The target is the bacterial toxin HicA.

Target sequence: MKVDDVVARMAANPRNVRYADLVRVCEHHFGTPRRSGGSHAVFRTPWPGDPRVNIQDDHGKAKAYQVRQVLAAIDRLTEGGAT

Starting nanobody, numbered sequentially along the chain: EVQLVESGGGVVQPGGSLRLSCAASGFRISRVLMYWYRQAAGIERELIASITSTGGIYYVDSVKGRFTISRDNSENTMYLQMNSLRAEDTGLYYCARNEPLDPDYRDDNGEFPMYWGQGTLVTVSS

Computed backbone of the complex, before any changes:
Amino acid sequence: MKVDDVVARMAANPRNVRYADLVRVCEHHFGTPRRSGGSHAVFRTPWPGDPRVNIQDDHGKAKAYQVRQVLAAIDRLTEGGAT
Amino acid sequence: EVQLVESGGGVVQPGGSLRLSCAASGFRISRVLMYWYRQAAGIERELIASITSTGGIYYVDSVKGRFTISRDNSENTMYLQMNSLRAEDTGLYYCARNEPLDPDYRDDNGEFPMYWGQGTLVTVSS
Repeated sequence: MKVDDVVARMAANPRNVRYADLVRVCEHHFGTPRRSGGSHAVFRTPWPGDPRVNIQDDHGKAKAYQVRQVLAAIDRLTEGGAT
Repeated sequence: EVQLVESGGGVVQPGGSLRLSCAASGFRISRVLMYWYRQAAGIERELIASITSTGGIYYVDSVKGRFTISRDNSENTMYLQMNSLRAEDTGLYYCARNEPLDPDYRDDNGEFPMYWGQGTLVTVSS
């Protein structure tokens, strides 16, 4: 399944997103993460101050607020596309 | 400033068709996730369709095969073609995009911050 199709599905239902799918989306957009303990992934961003995208494994599921944060970060990346 | 203006709603008989438009200003519709939501009386808004910046599309099961989301980037406008309309499709239809991320937002029970249009009313009745 293409990453773009995963993004569309998680936008529709952010409360039912597999952690692995969110990791895949984030790796596609933000590159290789820094991991801590295997339950977290932290992604650098290209923006001033390097604000981070942090996602956590909650028993195989992503946290809904983090899914929403990722969606907004993807919009910021694509809206600013010329950087 | 970000603005979204829906149009194309109206009264239609069951089995009929309508095409909704969402005209955007203040941003490029092709650059962000865009959503269609609807709201029946007494019920919270429900997502019905979304389109990503690269053309990925999602529909909820209740509208699959009947509704088609599309966009015209030169007009900066998103569309929802609604066919085979049913009484349960009656409601106020909104387009939306995500607001900028609040890094302190952690409430899974609240609505995710979005820019919304004013809505356009669709009534399906005989």

Every structure and binding outcome here comes from prediction, and none has been measured.

## Mutant 1: N98Y

Asn98, in the nanobody's CDR3 loop, hydrogen bonds to Asp75 on a target helix. Replacing it with tyrosine is predicted to weaken binding sharply. No reliable complex emerges, so the cause is uncertain, but the starting design may be unable to spare that bond.

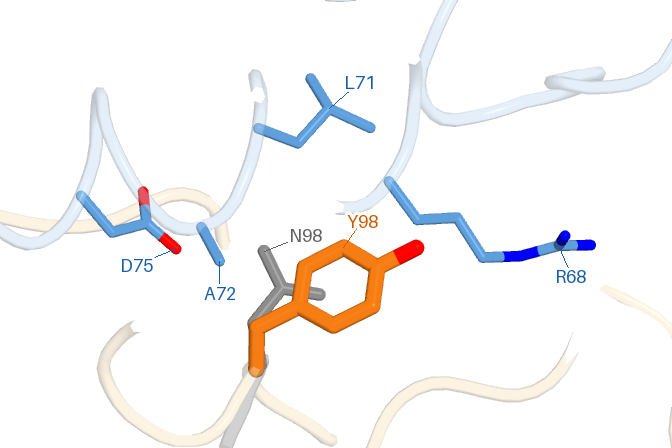
N98Y beside target Arg68, Leu71, Ala72 and Asp75, with the old side chain gray, the new one orange and target residues blue. Dashes in these pictures mark polar contacts in a single prediction; the text follows the consensus of the predictions, so the two can differ.

## Mutant 2: Y35H and Y105N

Two binder tyrosines change together: Tyr35 in CDR1, which rests against target Ala11, and Tyr105 in CDR3, whose backbone hydrogen bonds to target Gln69. Predicted binding is greatly reduced. The mutant cannot be placed on the target with confidence, and neither substitution can be blamed alone.

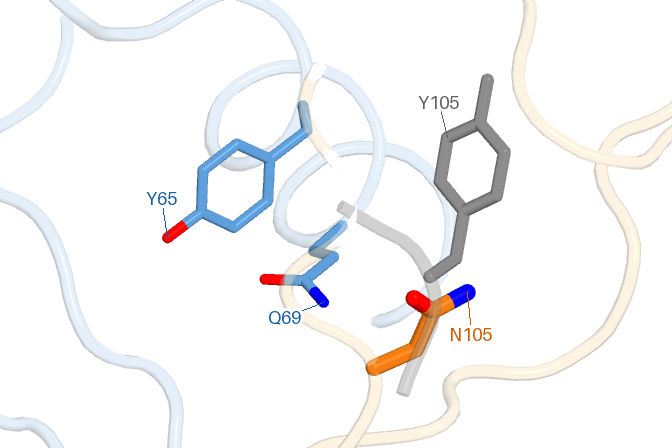
Y105N with target Tyr65 and Gln69.

## Mutant 3: N98V

The binder's Asn98 now becomes valine, whose side chain cannot hydrogen bond to target Asp75. This mutant comes out far behind in the prediction, with no dependable binding mode. Both a small and a large replacement fare poorly, suggesting that the starting design relies on the asparagine's polar contact.

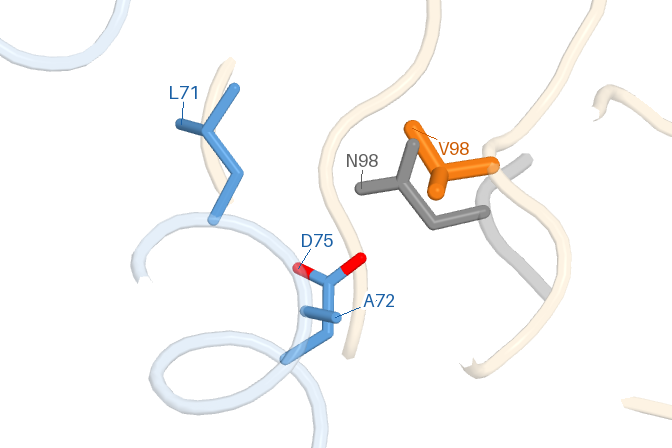
N98V with target Leu71, Ala72 and Asp75.

## Mutant 4: T52L and Y105D

Thr52 in CDR2 hydrogen bonds to target Asp4 and lies against Asp4, Val7 and Ala8 on the N-terminal helix. It becomes leucine, while binder Tyr105, the backbone partner of target Gln69, becomes aspartate. Together they are predicted to diminish binding severely, so the starting design remains the baseline. Losing the threonine hydroxyl could matter, but without a trustworthy structure or separate mutants, that is a guess.

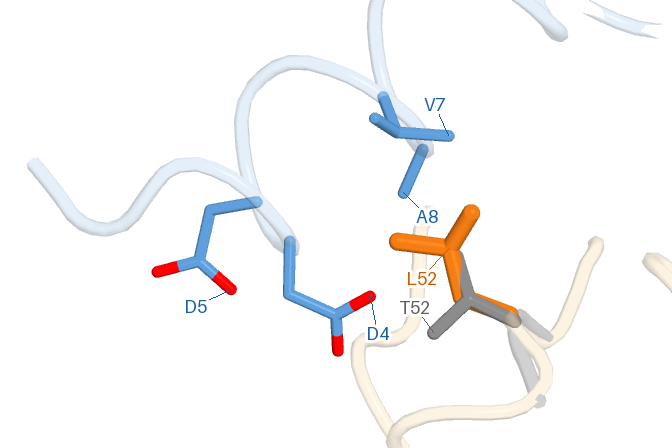
T52L overlaid on the baseline pose, near target Asp4, Asp5, Val7 and Ala8.

## Mutant 5: L101F

Leu101 in CDR3 touches the target's helical residues Gln69 and Ala72. With phenylalanine in its place, predicted binding is improved, and L101F enters the baseline.

The ring keeps both contacts and also reaches target Trp47, Pro51, Val53 and Ala73. Nearby, the backbones of binder Asp102 and Pro103 gain hydrogen bonds to target Gln69, and Pro103 meets target Pro51. The larger side chain probably fills a mostly hydrophobic pocket, formed by helix, strand and loop, that leucine only partly occupies.

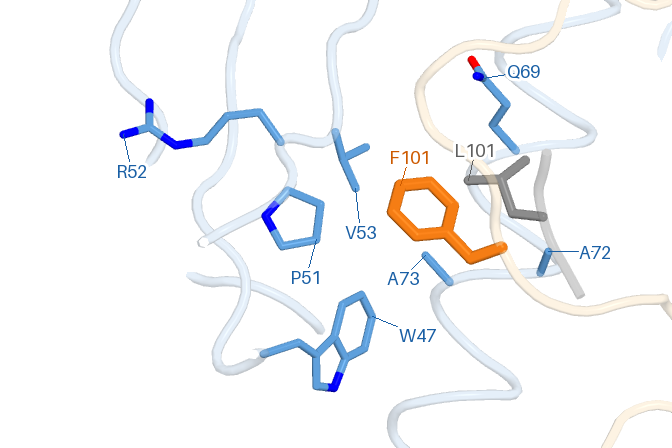
L101F among target Trp47, Pro51, Val53, Gln69, Ala72 and Ala73.

## Mutant 6: Y105E

Binder Tyr105, which bonds to target Gln69 through its backbone, becomes glutamate. Predicted binding is essentially unchanged, and the baseline keeps tyrosine. The hydrogen bond survives, likely because a main-chain contact asks little of the side chain. This hints that the substitutions at 35 and 52 hurt the earlier double mutants, although those carry different residues at 105.

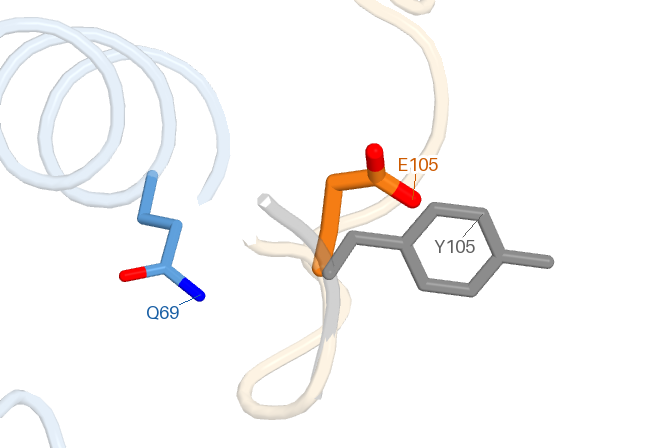
Y105E next to target Gln69.

## Mutant 7: F112Y

In the current baseline, Phe112 of CDR3 sits against target Pro14 and Arg68. Adding a hydroxyl to make tyrosine is predicted to strengthen binding, and the substitution is kept.

Tyr112 contacts target Arg68, Gln69 and Ala72, while the backbone of binder Asn109 gains a hydrogen bond to target Arg15. The hydroxyl has no modelled hydrogen bond to the target, so the benefit may come from how the ring and its loop settle against the helix.

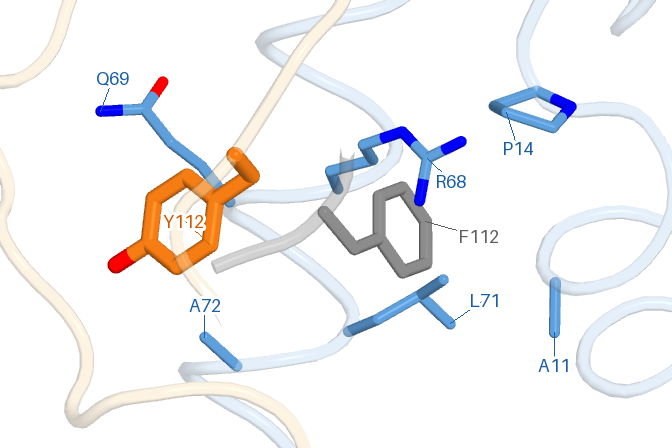
F112Y with target Pro14, Arg68, Gln69 and Ala72.

## Mutant 8: R106D

Arg106 in CDR3 leans on target Tyr65 and hydrogen bonds to it. Switching to aspartate greatly reduces predicted binding and leaves the nanobody's placement uncertain. Aspartate is much shorter and oppositely charged, so it may fail to reach the tyrosine or may disturb an already acidic CDR3.

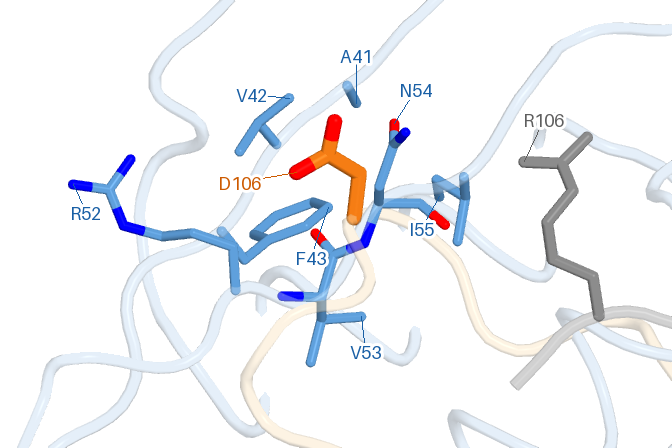
R106D overlaid on the baseline pose, with target Phe43, Arg52, Val53 and Asn54 among the residues drawn.

## Mutant 9: R106Q

The same binder arginine, partner of target Tyr65, changes to glutamine. This mutant draws level in the prediction, and Arg106 stays. Gln106 loses the hydrogen bond but still lies against Tyr65. Neither that bond nor the positive charge appears essential, and a neutral side chain with enough reach seems to serve.

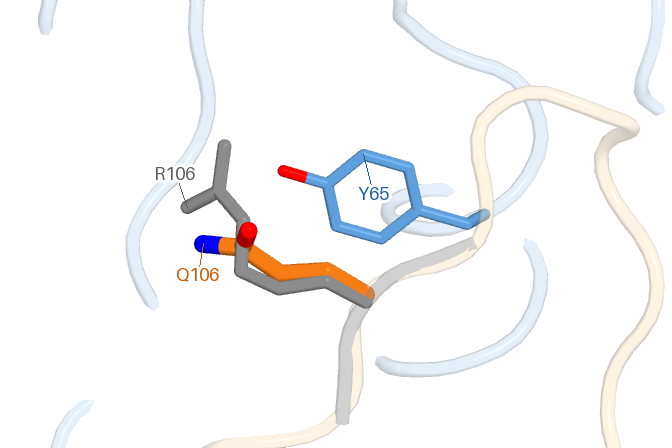
R106Q beside target Tyr65.

## Mutant 10: T52K

Lysine replaces binder Thr52, which hydrogen bonds to target Asp4 and touches both Asp4 and Ala8. The substitution is predicted to weaken binding substantially.

Lys52 forms a salt bridge with Asp4, but the threonine's packing is gone. In CDR1, Arg31 also loses its backbone bond to target Thr78, and Val32 parts from target Asp75 and Glu79. Making room for a long side chain probably shifts the nanobody, costing more than the charge pair returns.

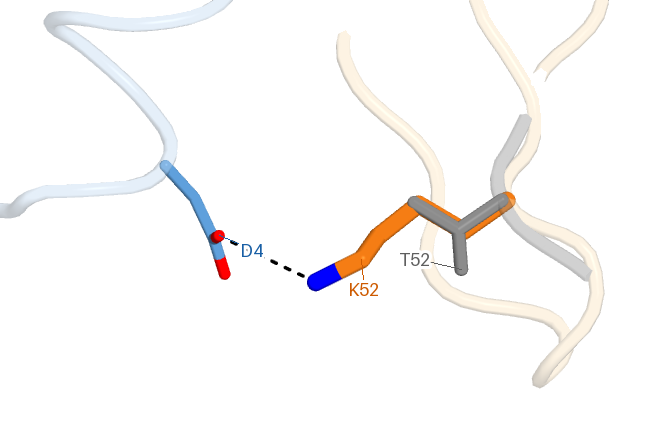
T52K at target Asp4, with the baseline binder overlaid on the mutant's pose.

## Mutant 11: F101V

Binder Phe101 occupies the pocket lined by target Trp47, Pro51, Val53, Gln69, Ala72 and Ala73. Valine here puts the mutant far behind in the prediction. There is no convincing complex to inspect, but such a short side chain would presumably leave much of the pocket empty.

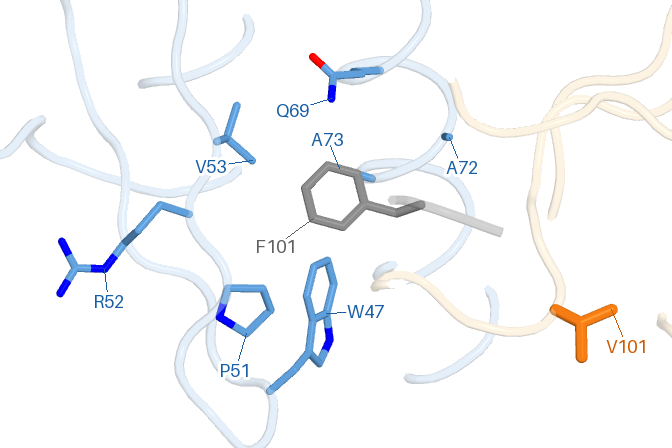
F101V placed on the baseline pose, among target Trp47, Pro51, Val53, Gln69, Ala72 and Ala73.

## Mutant 12: L33I

Leu33 in CDR1 contacts target Ala11 and Leu71, and its backbone bonds to target Asp75. Isoleucine leaves predicted binding about the same and is not carried forward. It gives up Ala11 but retains Leu71 and the backbone bond, which may be the more important interactions.

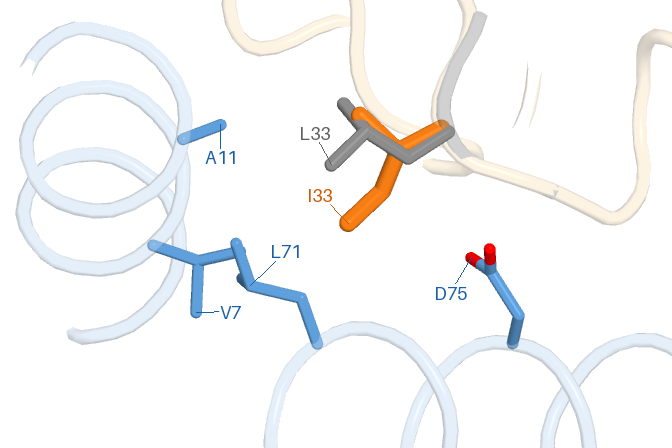
L33I with target Val7, Ala11, Leu71 and Asp75.

## Mutant 13: N98K

Binder Asn98, which now touches target Ala72 as well as bonding to Asp75, becomes lysine. Predicted binding holds steady, so the baseline stays as it is.

Lys98 lies along target Leu71 and Ala72 without forming a salt bridge to Asp75. Elsewhere, binder Tyr105 gains contact with target Tyr65 and Gln69, and binder Asp108 bonds to the Tyr65 backbone. These gains may offset the lost bond, and a CDR3 carrying Phe101 and Tyr112 may depend on it less.

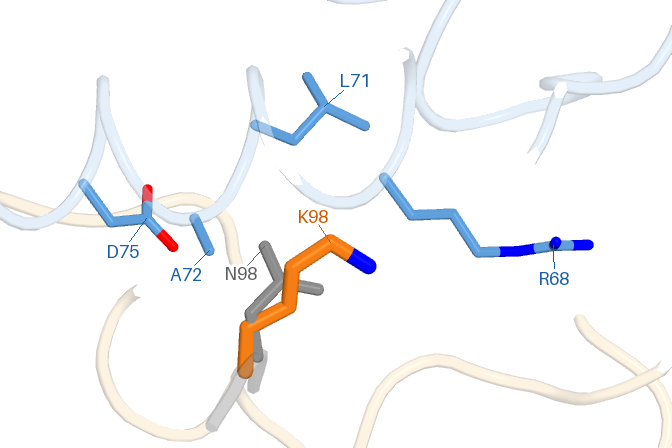
N98K near target Arg68, Leu71, Ala72 and Asp75.

## Mutant 14: F101M

Methionine takes the place of binder Phe101, whose ring spans the target pocket from Trp47 to Ala73. Predicted binding is heavily reduced. Met101 reaches only target Ala72 and Ala73. Over in CDR2, Thr52 loses its hydrogen bond to target Asp4, while Thr54 gains packing there. Hydrophobic character alone seems insufficient for this pocket, which apparently suits a broad, rigid ring.

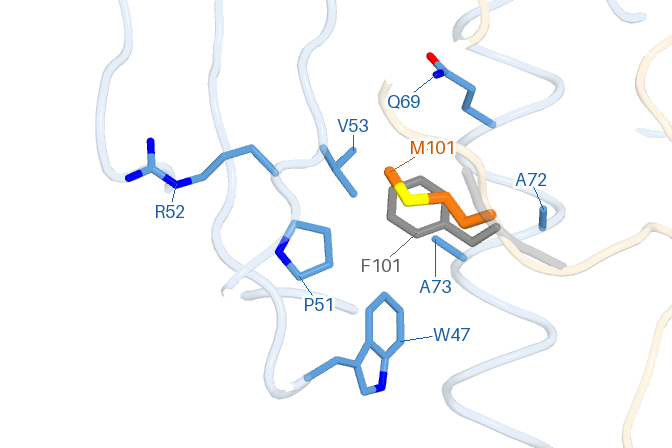
F101M with target Trp47, Pro51, Val53, Gln69, Ala72 and Ala73.

## Mutant 15: T54K and F101A

Thr54 in CDR2, a hydrogen bond partner of target Asp4, becomes lysine, and the binder's pocket-filling Phe101 becomes alanine. The pair is predicted to diminish binding greatly and yields no reliable structure. Given the other mutants at 101, removing the ring is a plausible cause, though the lysine's share is unknown.

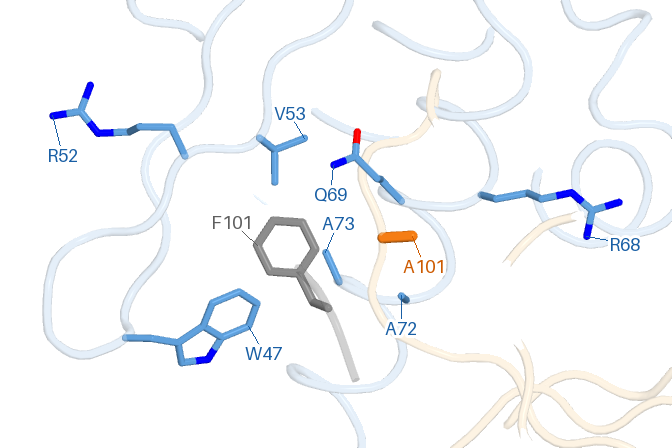
F101A overlaid on the baseline pose, near target Trp47, Val53, Gln69, Ala72 and Ala73.

## Mutant 16: G56T

Gly56 in CDR2 hydrogen bonds to target Asp4 through its backbone. Threonine here is predicted to boost binding, and G56T joins the baseline.

Thr56 both bonds to Asp4 and nestles against it, although binder Pro103 loses its backbone bond to target Gln69. A small hydroxyl-bearing side chain suits an exposed carboxylate, and it likely adds contact surface that glycine cannot offer.

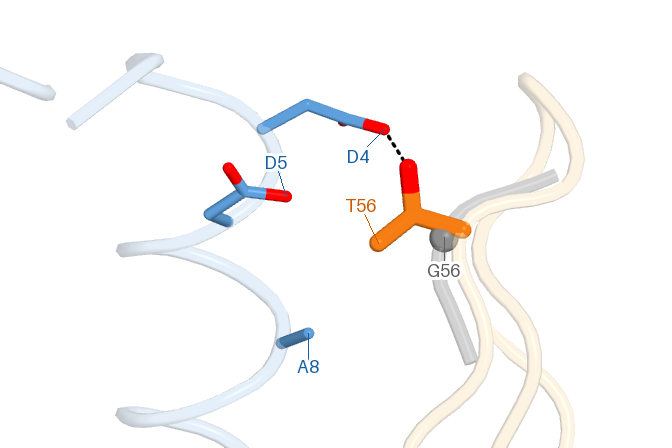
G56T beside target Asp4, Asp5 and Ala8.

## Mutant 17: T54E and N98Y

Binder Thr54, hydrogen bonded to target Asp4, becomes glutamate. Binder Asn98, which touches target Ala72 and bonds to Asp75, becomes tyrosine. The double mutant comes out ahead in the prediction and is the new baseline.

Tyr98 trades the hydrogen bond for packing against target Arg68, Leu71 and Ala72. Glu54 touches Asp4, bringing like charges close, which would normally be unfavorable. Binder Tyr35 gains a hydrogen bond to the backbone of target Ala11, and binder Pro103 recovers its bond to target Gln69.

N98Y alone is predicted to be very damaging in the starting design, so context matters. The intervening substitutions may support the ring, or Glu54 may contribute, and neither member of the pair can claim the gain alone.

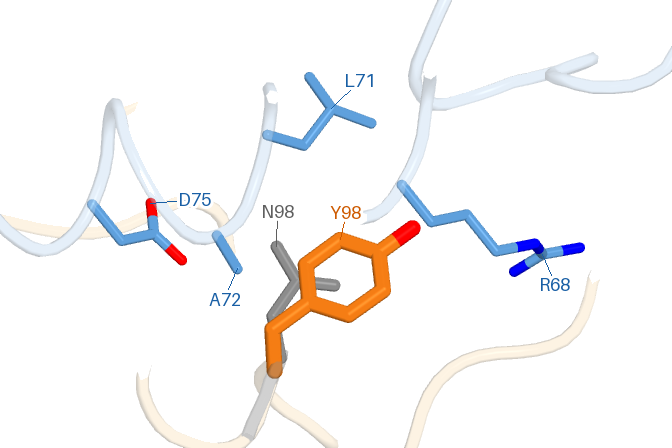
N98Y with target Arg68, Leu71, Ala72 and Asp75.

## Mutant 18: Y35V

Binder Tyr35 now covers target Ala11 and hydrogen bonds to its backbone. Valine is predicted to weaken binding drastically, so tyrosine stays. The mutant's pose is unresolved, but valine lacks both the reach and the hydroxyl that these contacts probably require.

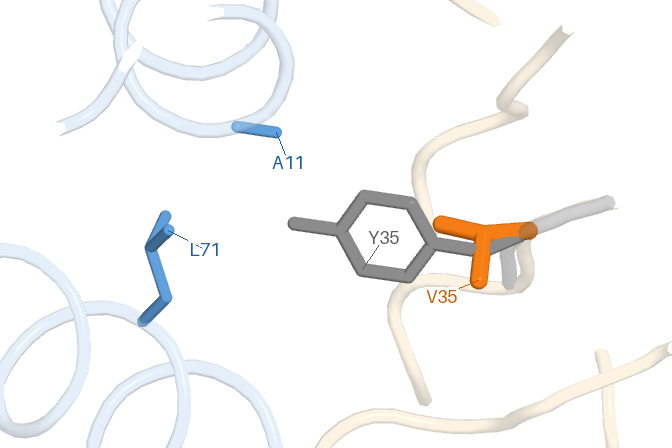
Y35V placed on the baseline pose, near target Ala11 and Leu71.

## What HicA wants from a binder

The best design is mutant 17, which carries T54E, G56T, N98Y, L101F and F112Y. Its interface is confidently modelled, and its predicted binding is greatly improved over the start.

Final sequence: EVQLVESGGGVVQPGGSLRLSCAASGFRISRVLMYWYRQAAGIERELIASITSEGTIYYVDSVKGRFTISRDNSENTMYLQMNSLRAEDTGLYYCARYEPFDPDYRDDNGEYPMYWGQGTLVTVSS

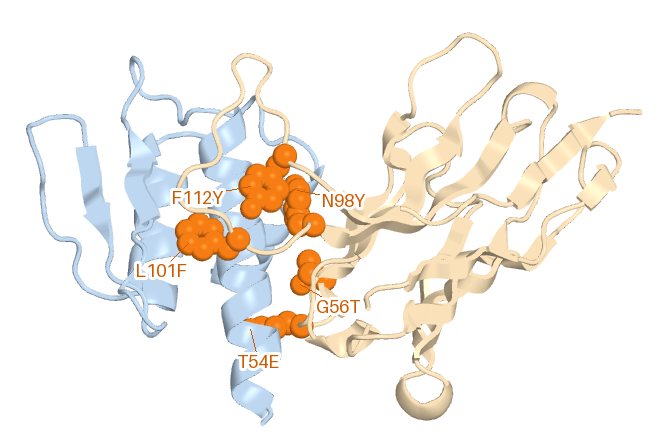
The final complex, with HicA pale blue, the nanobody pale orange and the side chains that differ from the start as orange spheres.

The predictions favor aromatic CDR3 residues around the target helix bearing Arg68, Gln69 and Ala72. The clearest preference is phenylalanine at 101, reaching toward target Trp47 and Val53. Tyrosine is preferred at 112, while tyrosine at 98 is supported only alongside the other final substitutions.

Along the target's N-terminal helix, they favor tyrosine at binder position 35, against Ala11, and small, polar threonines at 52 and 56, by Asp4. Binder position 33 accepts leucine or isoleucine, 105 accepts glutamate, and 106 accepts glutamine. The final model also has salt bridges from binder Arg97 to target Glu79 and from binder Glu111 to target Arg15 and Arg68, though no mutant tests them.

The predictions disfavor smaller or more flexible residues at 101, valine at 35, lysine at 52 and aspartate at 106. Charge matching alone is a poor guide near target Asp4, where preserving the close fit appears to count for more.